Biochemist: The target is bacterial 6,7-dimethyl-8-ribityllumazine synthase: MILIVAAQFDKSGNDVIEGLIASAIIVLESHKMSYKLVRVPGAVEIPIAVQRCVYADPKIDAVIALGCVIKGESDHYELVTQSVTQGLTALALKLDLPVVQGVLACHNAGQATDRISLGDEFAQTALALLETLPPRTR

The starting antibody Fv, numbered sequentially along each chain, is: VH: QVQLVQSGAEVQKPGASVKVSCKASGYGSSFPLINWVRQATGQGLEWMGWMLISEGVKGYAQKFQGRVTLTRNTSISTAYMELTSLRSEDTAVYYCATINPKKPPSKKLFDYWGQGTLVTVSS VL: DIQLTQSPSSLSASVGDSVTITCRASQGIGSYLAWYQQRPGKVPEVLIYAASKRASGVPSRFSGSGSGTDFTLTISSLQPEDVATYYCQKTDDLLFTFGQGTRLEIK

The two are predicted to dock like this:
Amino acid sequence: MILIVAAQFDKSGNDVIEGLIASAIIVLESHKMSYKLVRVPGAVEIPIAVQRCVYADPKIDAVIALGCVIKGESDHYELVTQSVTQGLTALALKLDLPVVQGVLACHNAGQATDRISLGDEFAQTALALLETLPPRTR
Amino acid sequence: QVQLVQSGAEVQKPGASVKVSCKASGYGSSFPLINWVRQATGQGLEWMGWMLISEGVKGYAQKFQGRVTLTRNTSISTAYMELTSLRSEDTAVYYCATINPKKPPSKKLFDYWGQGTLVTVSS
Amino acid sequence: DIQLTQSPSSLSASVGDSVTITCRASQGIGSYLAWYQQRPGKVPEVLIYAASKRASGVPSRFSGSGSGTDFTLTISSLQPEDVATYYCQKTDDLLFTFGQGTRLEIK
């Protein structure tokens, strides 16, 4: 089973995260892969949600993290994107399972909208990792 | 096989709202996107938005952002399109359509169409 | 949203003629373009997907070409049953914009 953890907050105004979710789910369903969707308020909440969900459910074999962070006029953008990326990388190694990092880091809403289709690629990456990597030990 | 069955024709006054239903069957427990397309008499096809019934995620065409609301009832596999602040130019046949869930994502084609719902806006 | 512009808006031709309909996207969409045929009183049906591939059951007289921003539907040896409106649609993402349509009539 693949866990999808998706942020709710989307500054783009163009339903980018909704599109990422739908694009990923279509790929997973076409490969007959079961999934579970969990929504969190923002991108920074994704790492803790991944940890809690994986600990609660041993059927989770991989994670797809979905979000969209758009650069503002402050340093908040860099802090958010670095925190999420580092947190998810650390969790992937700690939990010993694939975590596909689908949190978009964009300079403007147009860049985010142009990348809605990446949900397809994030799901294919998760599937490819499950096929290529040996089963988890322990 | 996949079937899309829509609610019946509607007559509405300007400024009112309309809600059209689309019941999907024949696709099993999981189903991809329901899309909404309208066509005024003698006019072209106009894509309005999509919804994934299973998860309630949705997206809208920019022209309809703010006037269209997509909802669903998963227990009866039904999607709804609500259009508000109706004008005479909203008079059209409203279709739901969907892709074949067994085809690869590269084939995001509207293979199945509902029968259409005529919405007439007149004073 | 990306716009699709079809040309011509309408055309009239004789049985046996070859006709060409074009579709231009406002931005590149790769080969992710579909063509639909809508006969009078019917719902639209897929003719061509991925710019050039015929859908199941579509006669070989229908062919598509193009990539990026410029796409073409060609109907060779026009038949009476080809009276319809033809639409292009972008399919590269979840923004499923249609072209405005091309009405084909038989003389």
């Amino acid at each position: 089973m693949i866990l999808i953890v998706a942020a709710q907050f989307d500054k783009s105004g163009n339903d980018v995260i909704e599109g990422l979710i739908a694009s990923a789910i279509i790929v997973l369903e076409s490969h007959k892969m079961s999934y579970k969707l969990v929504r969190v308020p923002g991108a920074v909440e994704i790492p803790i949600a991944v940890q809690r969900c994986v600990y609660a459910d041993p059927k989770i074999d991989a994670v797809i993290a979905l979000g969209c962070v758009i650069k503002g006029e402050s340093d908040h953008y860099e802090l958010v994107t670095q925190s999420v990326t580092q947190g998810l990388t650390a969790l992937a190694l700690k939990l010993d399972l694939p975590v596909v990092q689908g949190v978009l880091a964009c300079h403007n809403a147009g860049q985010a909208t142009d990348r809605i289709s990446l949900g397809d690629e994030f799901a294919q990456t998760a599937l490819a990792l499950l096929e290529t990597l040996p089963p988890r030990t322990r | 096989q996949v079937q899309l069955v829509q609610s019946g024709a509607e007559v509405q006054k300007p400024g009112a709202s309309v809600k059209v239903s689309c019941k999907a069957s024949g696709y099993g427990s999981s189903f991809p996107l329901i899309n909404w397309v309208r066509q005024a008499t003698g006019q072209g096809l106009e894509w309005m938005g999509w919804m994934l019934i299973s998860e309630g995620v949705k997206g809208y065409a920019q022209k309809f952002q703010g006037r269209v609301t997509l909802t669903r009832n998963t227990s009866i596999s039904t999607a709804y399109m609500e259009l508000t602040s109706l004008r005479s130019e909203d008079t059209a046949v409203y279709y739901c359509a969907t892709i074949n869930p067994k085809k690869p994502p590269s084939k995001k084609l509207f293979d199945y169409w509902g029968q259409g719902t005529l919405v007439t806006v007149s004073s | 949203d990306i716009q699709l512009t079809q040309s011509p808006s309408s055309l009239s031709a004789s049985v046996g003629d070859s006709v060409t309909i074009t579709c231009r996207a406002s931005q590149g969409i790769g080969s992710y373009l579909a063509w639909y045929q809508q006969r009078p009183g019917k719902v639209p049906e897929v003719l061509i997907y991925a710019a050039s591939k015929r859908a199941s059951g579509v006669p070989s007289r229908f062919s598509g070409s193009g990539s990026g921003t410029d796409f073409t539907l060609t109907i060779s040896s026009l038949q009476p049953e080809d009276v319809a409106t033809y639409y292009c649609q972008k399919t590269d993402d979840l923004l499923f914009t249609f072209g405005q349509g091309t009405r084909l009539e038989i003389k």

Structural biologist: Every structure and binding effect we discuss is computed, not measured.

Biochemist: Does binding rise after the substitution of VH Trp50 to Gln?

Structural biologist: No, it is predicted to fall sharply. In CDR-H2, the tryptophan lies against Glu18, Gly19 and Ala22 on a target helix, whereas the mutant cannot be placed reliably on the target. Small glycine and alanine residues probably leave room for a broad ring that glutamine cannot replace. Trp50 stays.

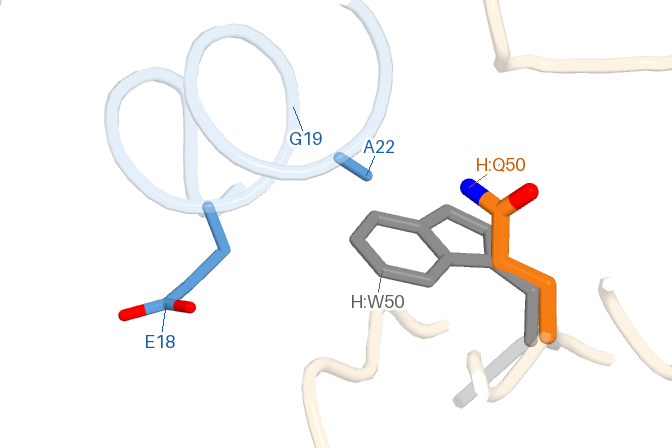
VH Trp50 to Gln, with the old side chain gray, the new one orange, and target Glu18, Gly19 and Ala22 blue. Throughout, dashed lines are the polar contacts of just the one model drawn; the text goes by what most predictions agree on, which may be fewer bonds.

Biochemist: Frankly, is VL Asp93 to Asn bad news for binding?

Structural biologist: No, good news: predicted binding rises. This CDR-L3 aspartate only grazes target Ser117, while asparagine settles against target Ile116. A neutral amide of similar size may be easier to accommodate beside a hydrophobic residue. Asn93 joins the parent sequence, the best design so far, on which new mutants are built and judged.

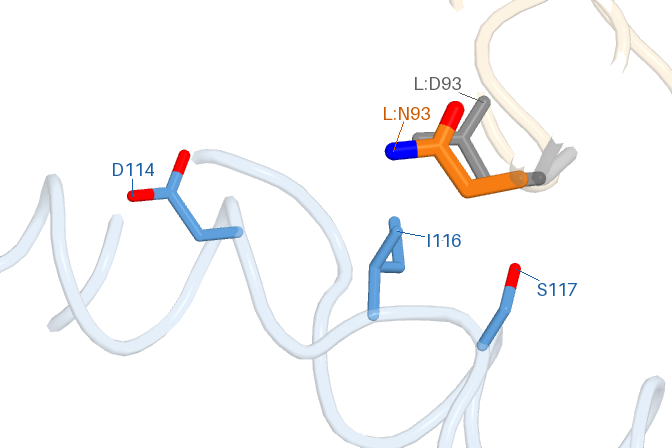
VL Asp93 to Asn, beside target Asp114, Ile116 and Ser117.

Biochemist: Is the VH Ser106 to Arg mutant a weaker or stronger partner for the target?

Structural biologist: Apparently neither, according to the prediction. Neither side chain makes lasting contact with the target from this CDR-H3 position, so the added positive charge seems to find no partner. The parent sequence keeps serine.

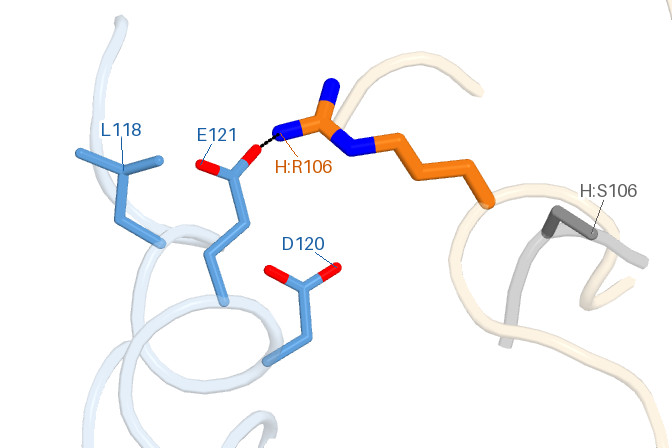
VH Ser106 to Arg, with target Leu118, Asp120 and Glu121.

Biochemist: In which direction does VH Pro105 to Gly shift affinity?

Structural biologist: Neither; computed affinity is about the same. The CDR-H3 proline rests on target Val27, and glycine gives up that contact. Elsewhere, VH Gln62 gains a hydrogen bond to target Asn14. The changes may offset each other, or both may matter little. Proline is retained.

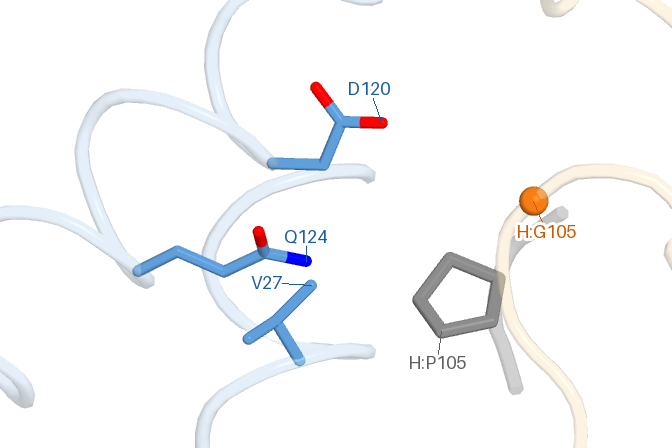
VH Pro105 to Gly, with target Val27, Asp120 and Gln124.

Biochemist: True or false: VH Lys58 to Thr makes the antibody a weaker binder.

Structural biologist: False; its predicted binding barely shifts. In the parent sequence, this CDR-H2 lysine only brushes target Asp15 and Glu18, and threonine does likewise. Despite those acidic neighbours, the positive charge appears to contribute little. The substitution is not kept.

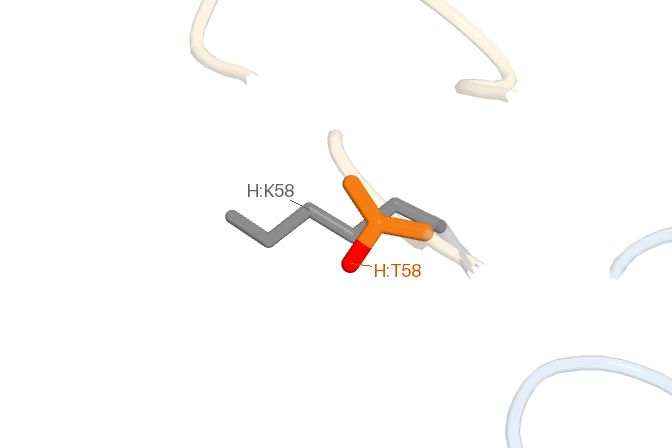
VH Lys58 to Thr, with no target residue near enough to be drawn.

Biochemist: Does binding rise after VH Ser30 to Lys?

Structural biologist: No, it stays flat in the prediction. Serine and lysine alike make only glancing contact with target Glu29 from CDR-H1, and no salt bridge forms. The backbone of VH Lys58 picks up a hydrogen bond to target Glu18, without evident benefit. Ser30 stays.

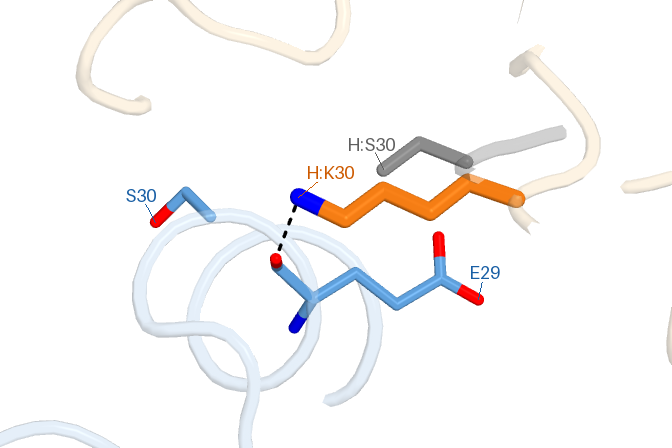
VH Ser30 to Lys, near target Glu29 and Ser30.

Biochemist: Is VH Ser54 to Trp bad news for binding?

Structural biologist: Yes, predicted binding suffers. The CDR-H2 serine lightly touches target Glu29 and Tyr35, while tryptophan finds no stable contact. VH Leu33 loses its packing against target Ile26, VH Val57 loses target Ala22, and VH Glu55 comes close to the similarly charged target Glu29. VL Leu94 gains contact with target Ala22, but the bulky ring seems to unsettle the fit overall. The parent sequence keeps serine.

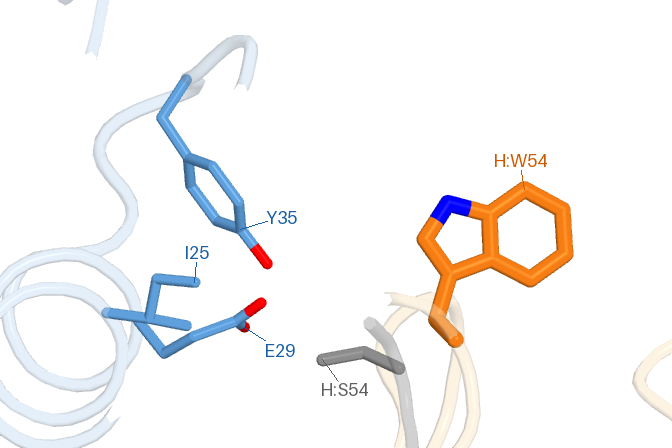
VH Ser54 to Trp, with target Ile25, Glu29 and Tyr35.

Biochemist: Does VL Asn93 to Glu give a weaker or stronger partner?

Structural biologist: Neither, it appears from the model. In place of asparagine's packing against target Ile116, glutamate lies against target Asp114 and Ser117, hydrogen bonding to that serine and to the backbone of Ile116 and Ser117. VL Leu94 gains contact with target Ile116, but VH Leu33 loses target Ile26. That loss, or the cost of taking a charge out of water, may cancel the gains. Asn93 remains.

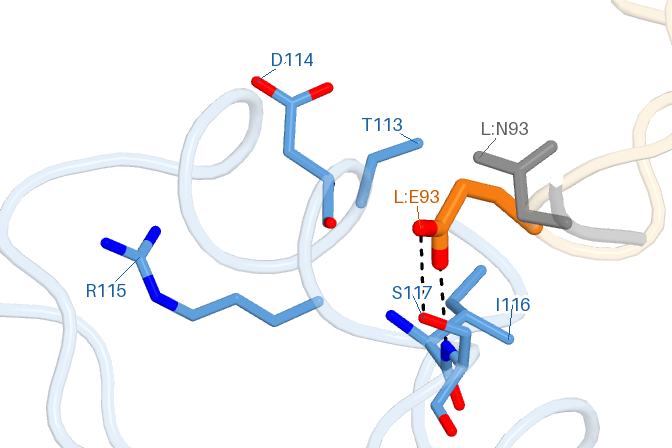
VL Asn93 to Glu, beside the target stretch from Thr113 to Ser117.

Biochemist: Which way does VH Leu33 to His move affinity?

Structural biologist: Downward; a large drop is expected. This CDR-H1 leucine sits against target Ile26, and so does histidine, so the contacts alone do not explain the result. A polar, rigid ring may be a poorer match for isoleucine than an aliphatic chain is. Leucine stays.

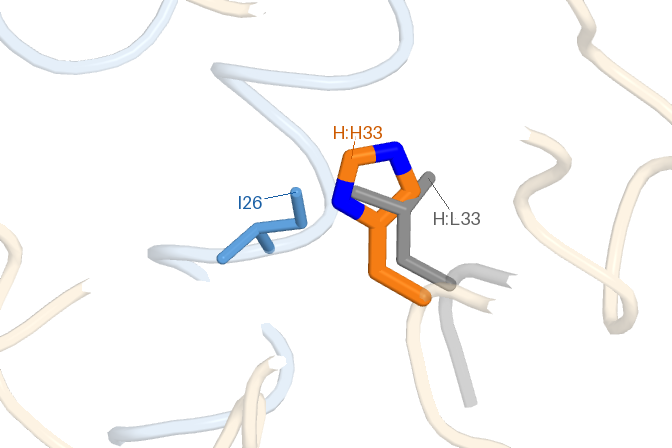
VH Leu33 to His, next to target Ile26.

Biochemist: True or false: VH Glu55 to Leu weakens binding.

Structural biologist: True, predicted binding becomes much weaker. The CDR-H2 glutamate hydrogen bonds to target Tyr35 and leans on target Leu37, both strand residues. The mutant has no convincing bound arrangement. Leucine offers a hydrophobic surface, but its side chain cannot accept a hydrogen bond, which may be the problem. Glu55 is kept.

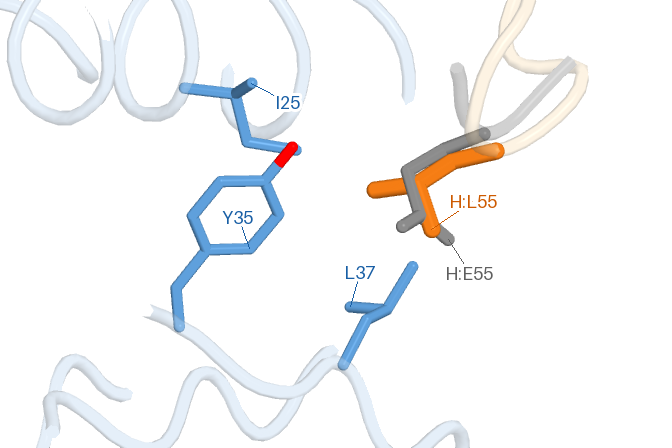
VH Glu55 to Leu, with target Ile25, Tyr35 and Leu37.

Biochemist: Does binding rise after VH Glu55 to Thr?

Structural biologist: No, computed binding falls steeply. The model no longer settles on a dependable complex. Threonine can hydrogen bond, but it is shorter and uncharged, so engaging target Tyr35 and Leu37 probably takes glutamate's reach and carboxylate together. The parent sequence is unchanged.

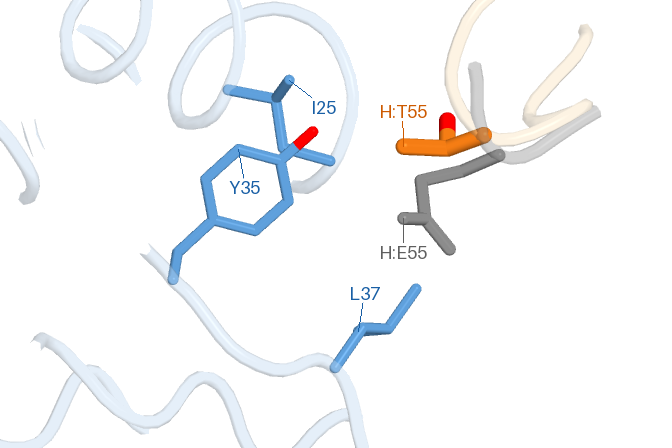
VH Glu55 to Thr, with target Ile25, Tyr35 and Leu37.

Biochemist: Plainly put, is VH Leu52 to Tyr bad news?

Structural biologist: Yes, binding is predicted to suffer badly. The CDR-H2 leucine nestles against target Ile25, while the mutant's position on the target is uncertain. I infer that the space beside the helix cannot take a longer, rigid ring with a polar tip. Leu52 stays.

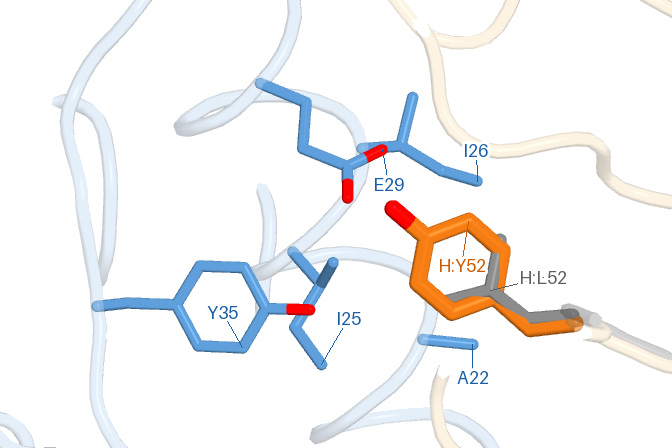
VH Leu52 to Tyr, overlaid on the parent's pose, with target Ala22, Ile25, Ile26, Glu29 and Tyr35.

Biochemist: Is the VH Trp50 to Lys mutant a weaker or stronger partner?

Structural biologist: Far weaker, the prediction suggests. Tryptophan's fit over target Glu18, Gly19 and Ala22 gives way to a complex too uncertain to interpret. Lysine could in principle pair with that glutamate, but like glutamine it lacks the flat aromatic face this patch seems to need. Tryptophan is retained.

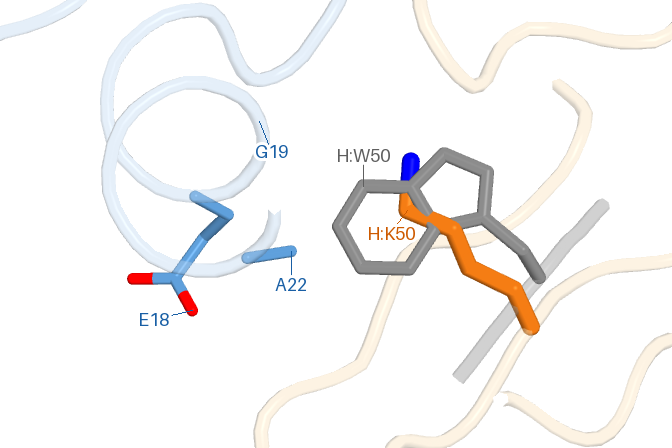
VH Trp50 to Lys, with target Glu18, Gly19 and Ala22.

Biochemist: Predict how VH Leu33 to Glu shifts affinity.

Structural biologist: Downward, and by a lot in the model. Leucine contacts target Ile26, whereas no trustworthy binding geometry emerges with glutamate. Together with the histidine mutant, this suggests that the site wants a nonpolar side chain. The parent sequence keeps Leu33.

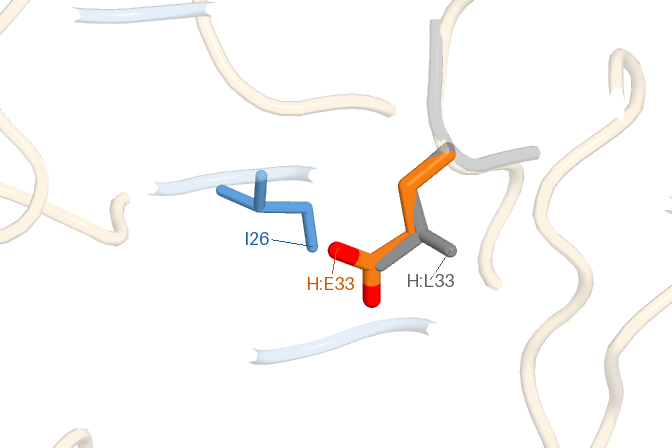
VH Leu33 to Glu, with target Ile26.

Biochemist: True or false: VL Asn93 to Gln makes a weaker binder.

Structural biologist: False; computed binding hardly moves. Glutamine trades packing against target Ile116 for contact with target Asp114 and Arg115, and hydrogen bonds to the target backbone at Asp114, Ile116 and Ser117. Meanwhile, VH Lys108 loses its salt bridge to target Asp120. As with glutamate here, local gains may be balanced by a loss elsewhere. Asparagine stays.

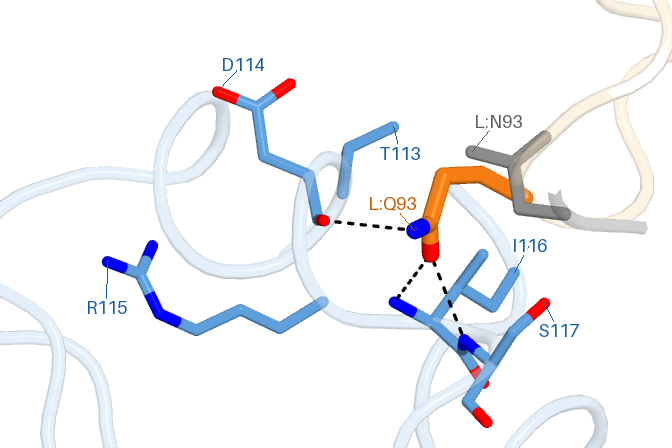
VL Asn93 to Gln, beside target Thr113 through Ser117.

Biochemist: Does binding rise after VH Phe31 to Leu?

Structural biologist: No, it is expected to stay level. Either residue at this CDR-H1 position merely skims target Glu29, so the aromatic ring seems to add little at the interface. Phe31 remains.

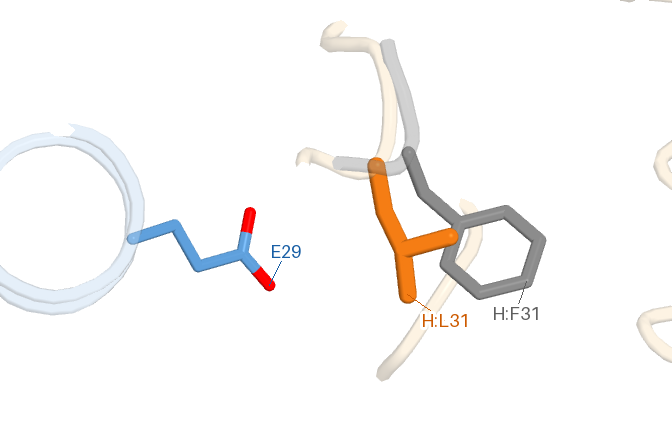
VH Phe31 to Leu, near target Glu29.

Biochemist: Frankly, is VH Lys108 to Tyr bad news for binding?

Structural biologist: No, good news: modelled binding rises. The CDR-H3 lysine forms a salt bridge with target Asp120, whereas tyrosine rests against target Ser117. Neighbouring VH Lys107 takes over the bridge to Asp120, and VH Gln62 gains a hydrogen bond to target Asn14. The benefit may come from adding ring packing while preserving a charge pair. Tyr108 enters the parent sequence.

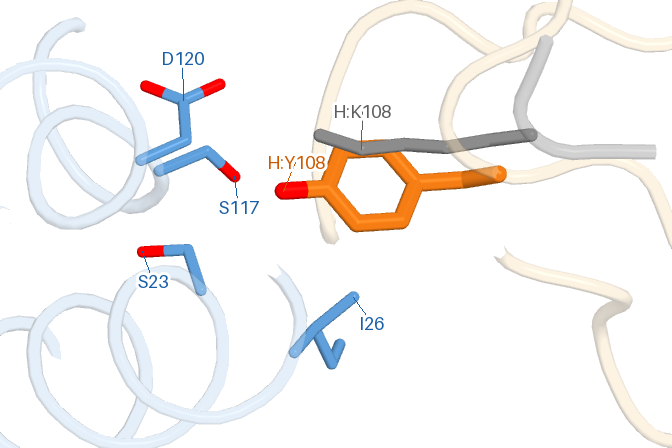
VH Lys108 to Tyr, with target Ser23, Ile26, Ser117 and Asp120.

Biochemist: Which design is best overall?

Structural biologist: The one carrying VL Asp93 to Asn and VH Lys108 to Tyr. It is predicted to bind far better than the starting antibody, and its interface is modelled with confidence. Its sequence is: VH: QVQLVQSGAEVQKPGASVKVSCKASGYGSSFPLINWVRQATGQGLEWMGWMLISEGVKGYAQKFQGRVTLTRNTSISTAYMELTSLRSEDTAVYYCATINPKKPPSKYLFDYWGQGTLVTVSS VL: DIQLTQSPSSLSASVGDSVTITCRASQGIGSYLAWYQQRPGKVPEVLIYAASKRASGVPSRFSGSGSGTDFTLTISSLQPEDVATYYCQKTDNLLFTFGQGTRLEIK

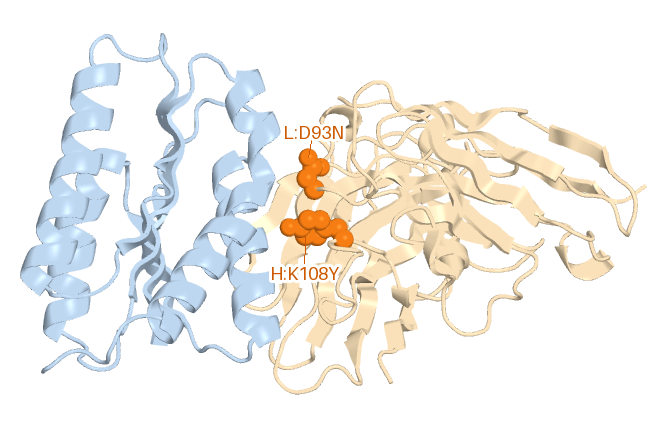
The whole final complex, with the target pale blue, the binder pale orange and the side chains that differ from the start as orange spheres.

Biochemist: So what does this target want from a binder?

Structural biologist: The predictions favor a closely fitted hydrophobic surface along the target helix from Glu18 to Ile26. That means a broad aromatic ring at VH Trp50 over target Gly19 and Ala22, and aliphatic side chains at VH Leu52 and Leu33 against target Ile25 and Ile26, respectively. VH Val57 and Ile99 also line this helix, though no mutant tests them. Alongside, the favored residues are a long, acidic VH Glu55 and a small VH Ser54, both hydrogen bonded to target Tyr35 in the final model.

The predicted gains lie around target Ile116, Ser117 and Asp120, which suit a compact neutral amide at VL Asn93, an aromatic ring at VH Tyr108 and a positive charge at VH Lys107.

The predictions argue against polar or charged replacements for VH Leu33 and Trp50, bulky rings in place of VH Leu52 and Ser54, and shorter, uncharged replacements for VH Glu55. The substitutions at VH positions 30, 31, 58, 105 and 106 make little computed difference, and extra hydrogen bonds from VL position 93 bring no expected gain when contacts slip elsewhere.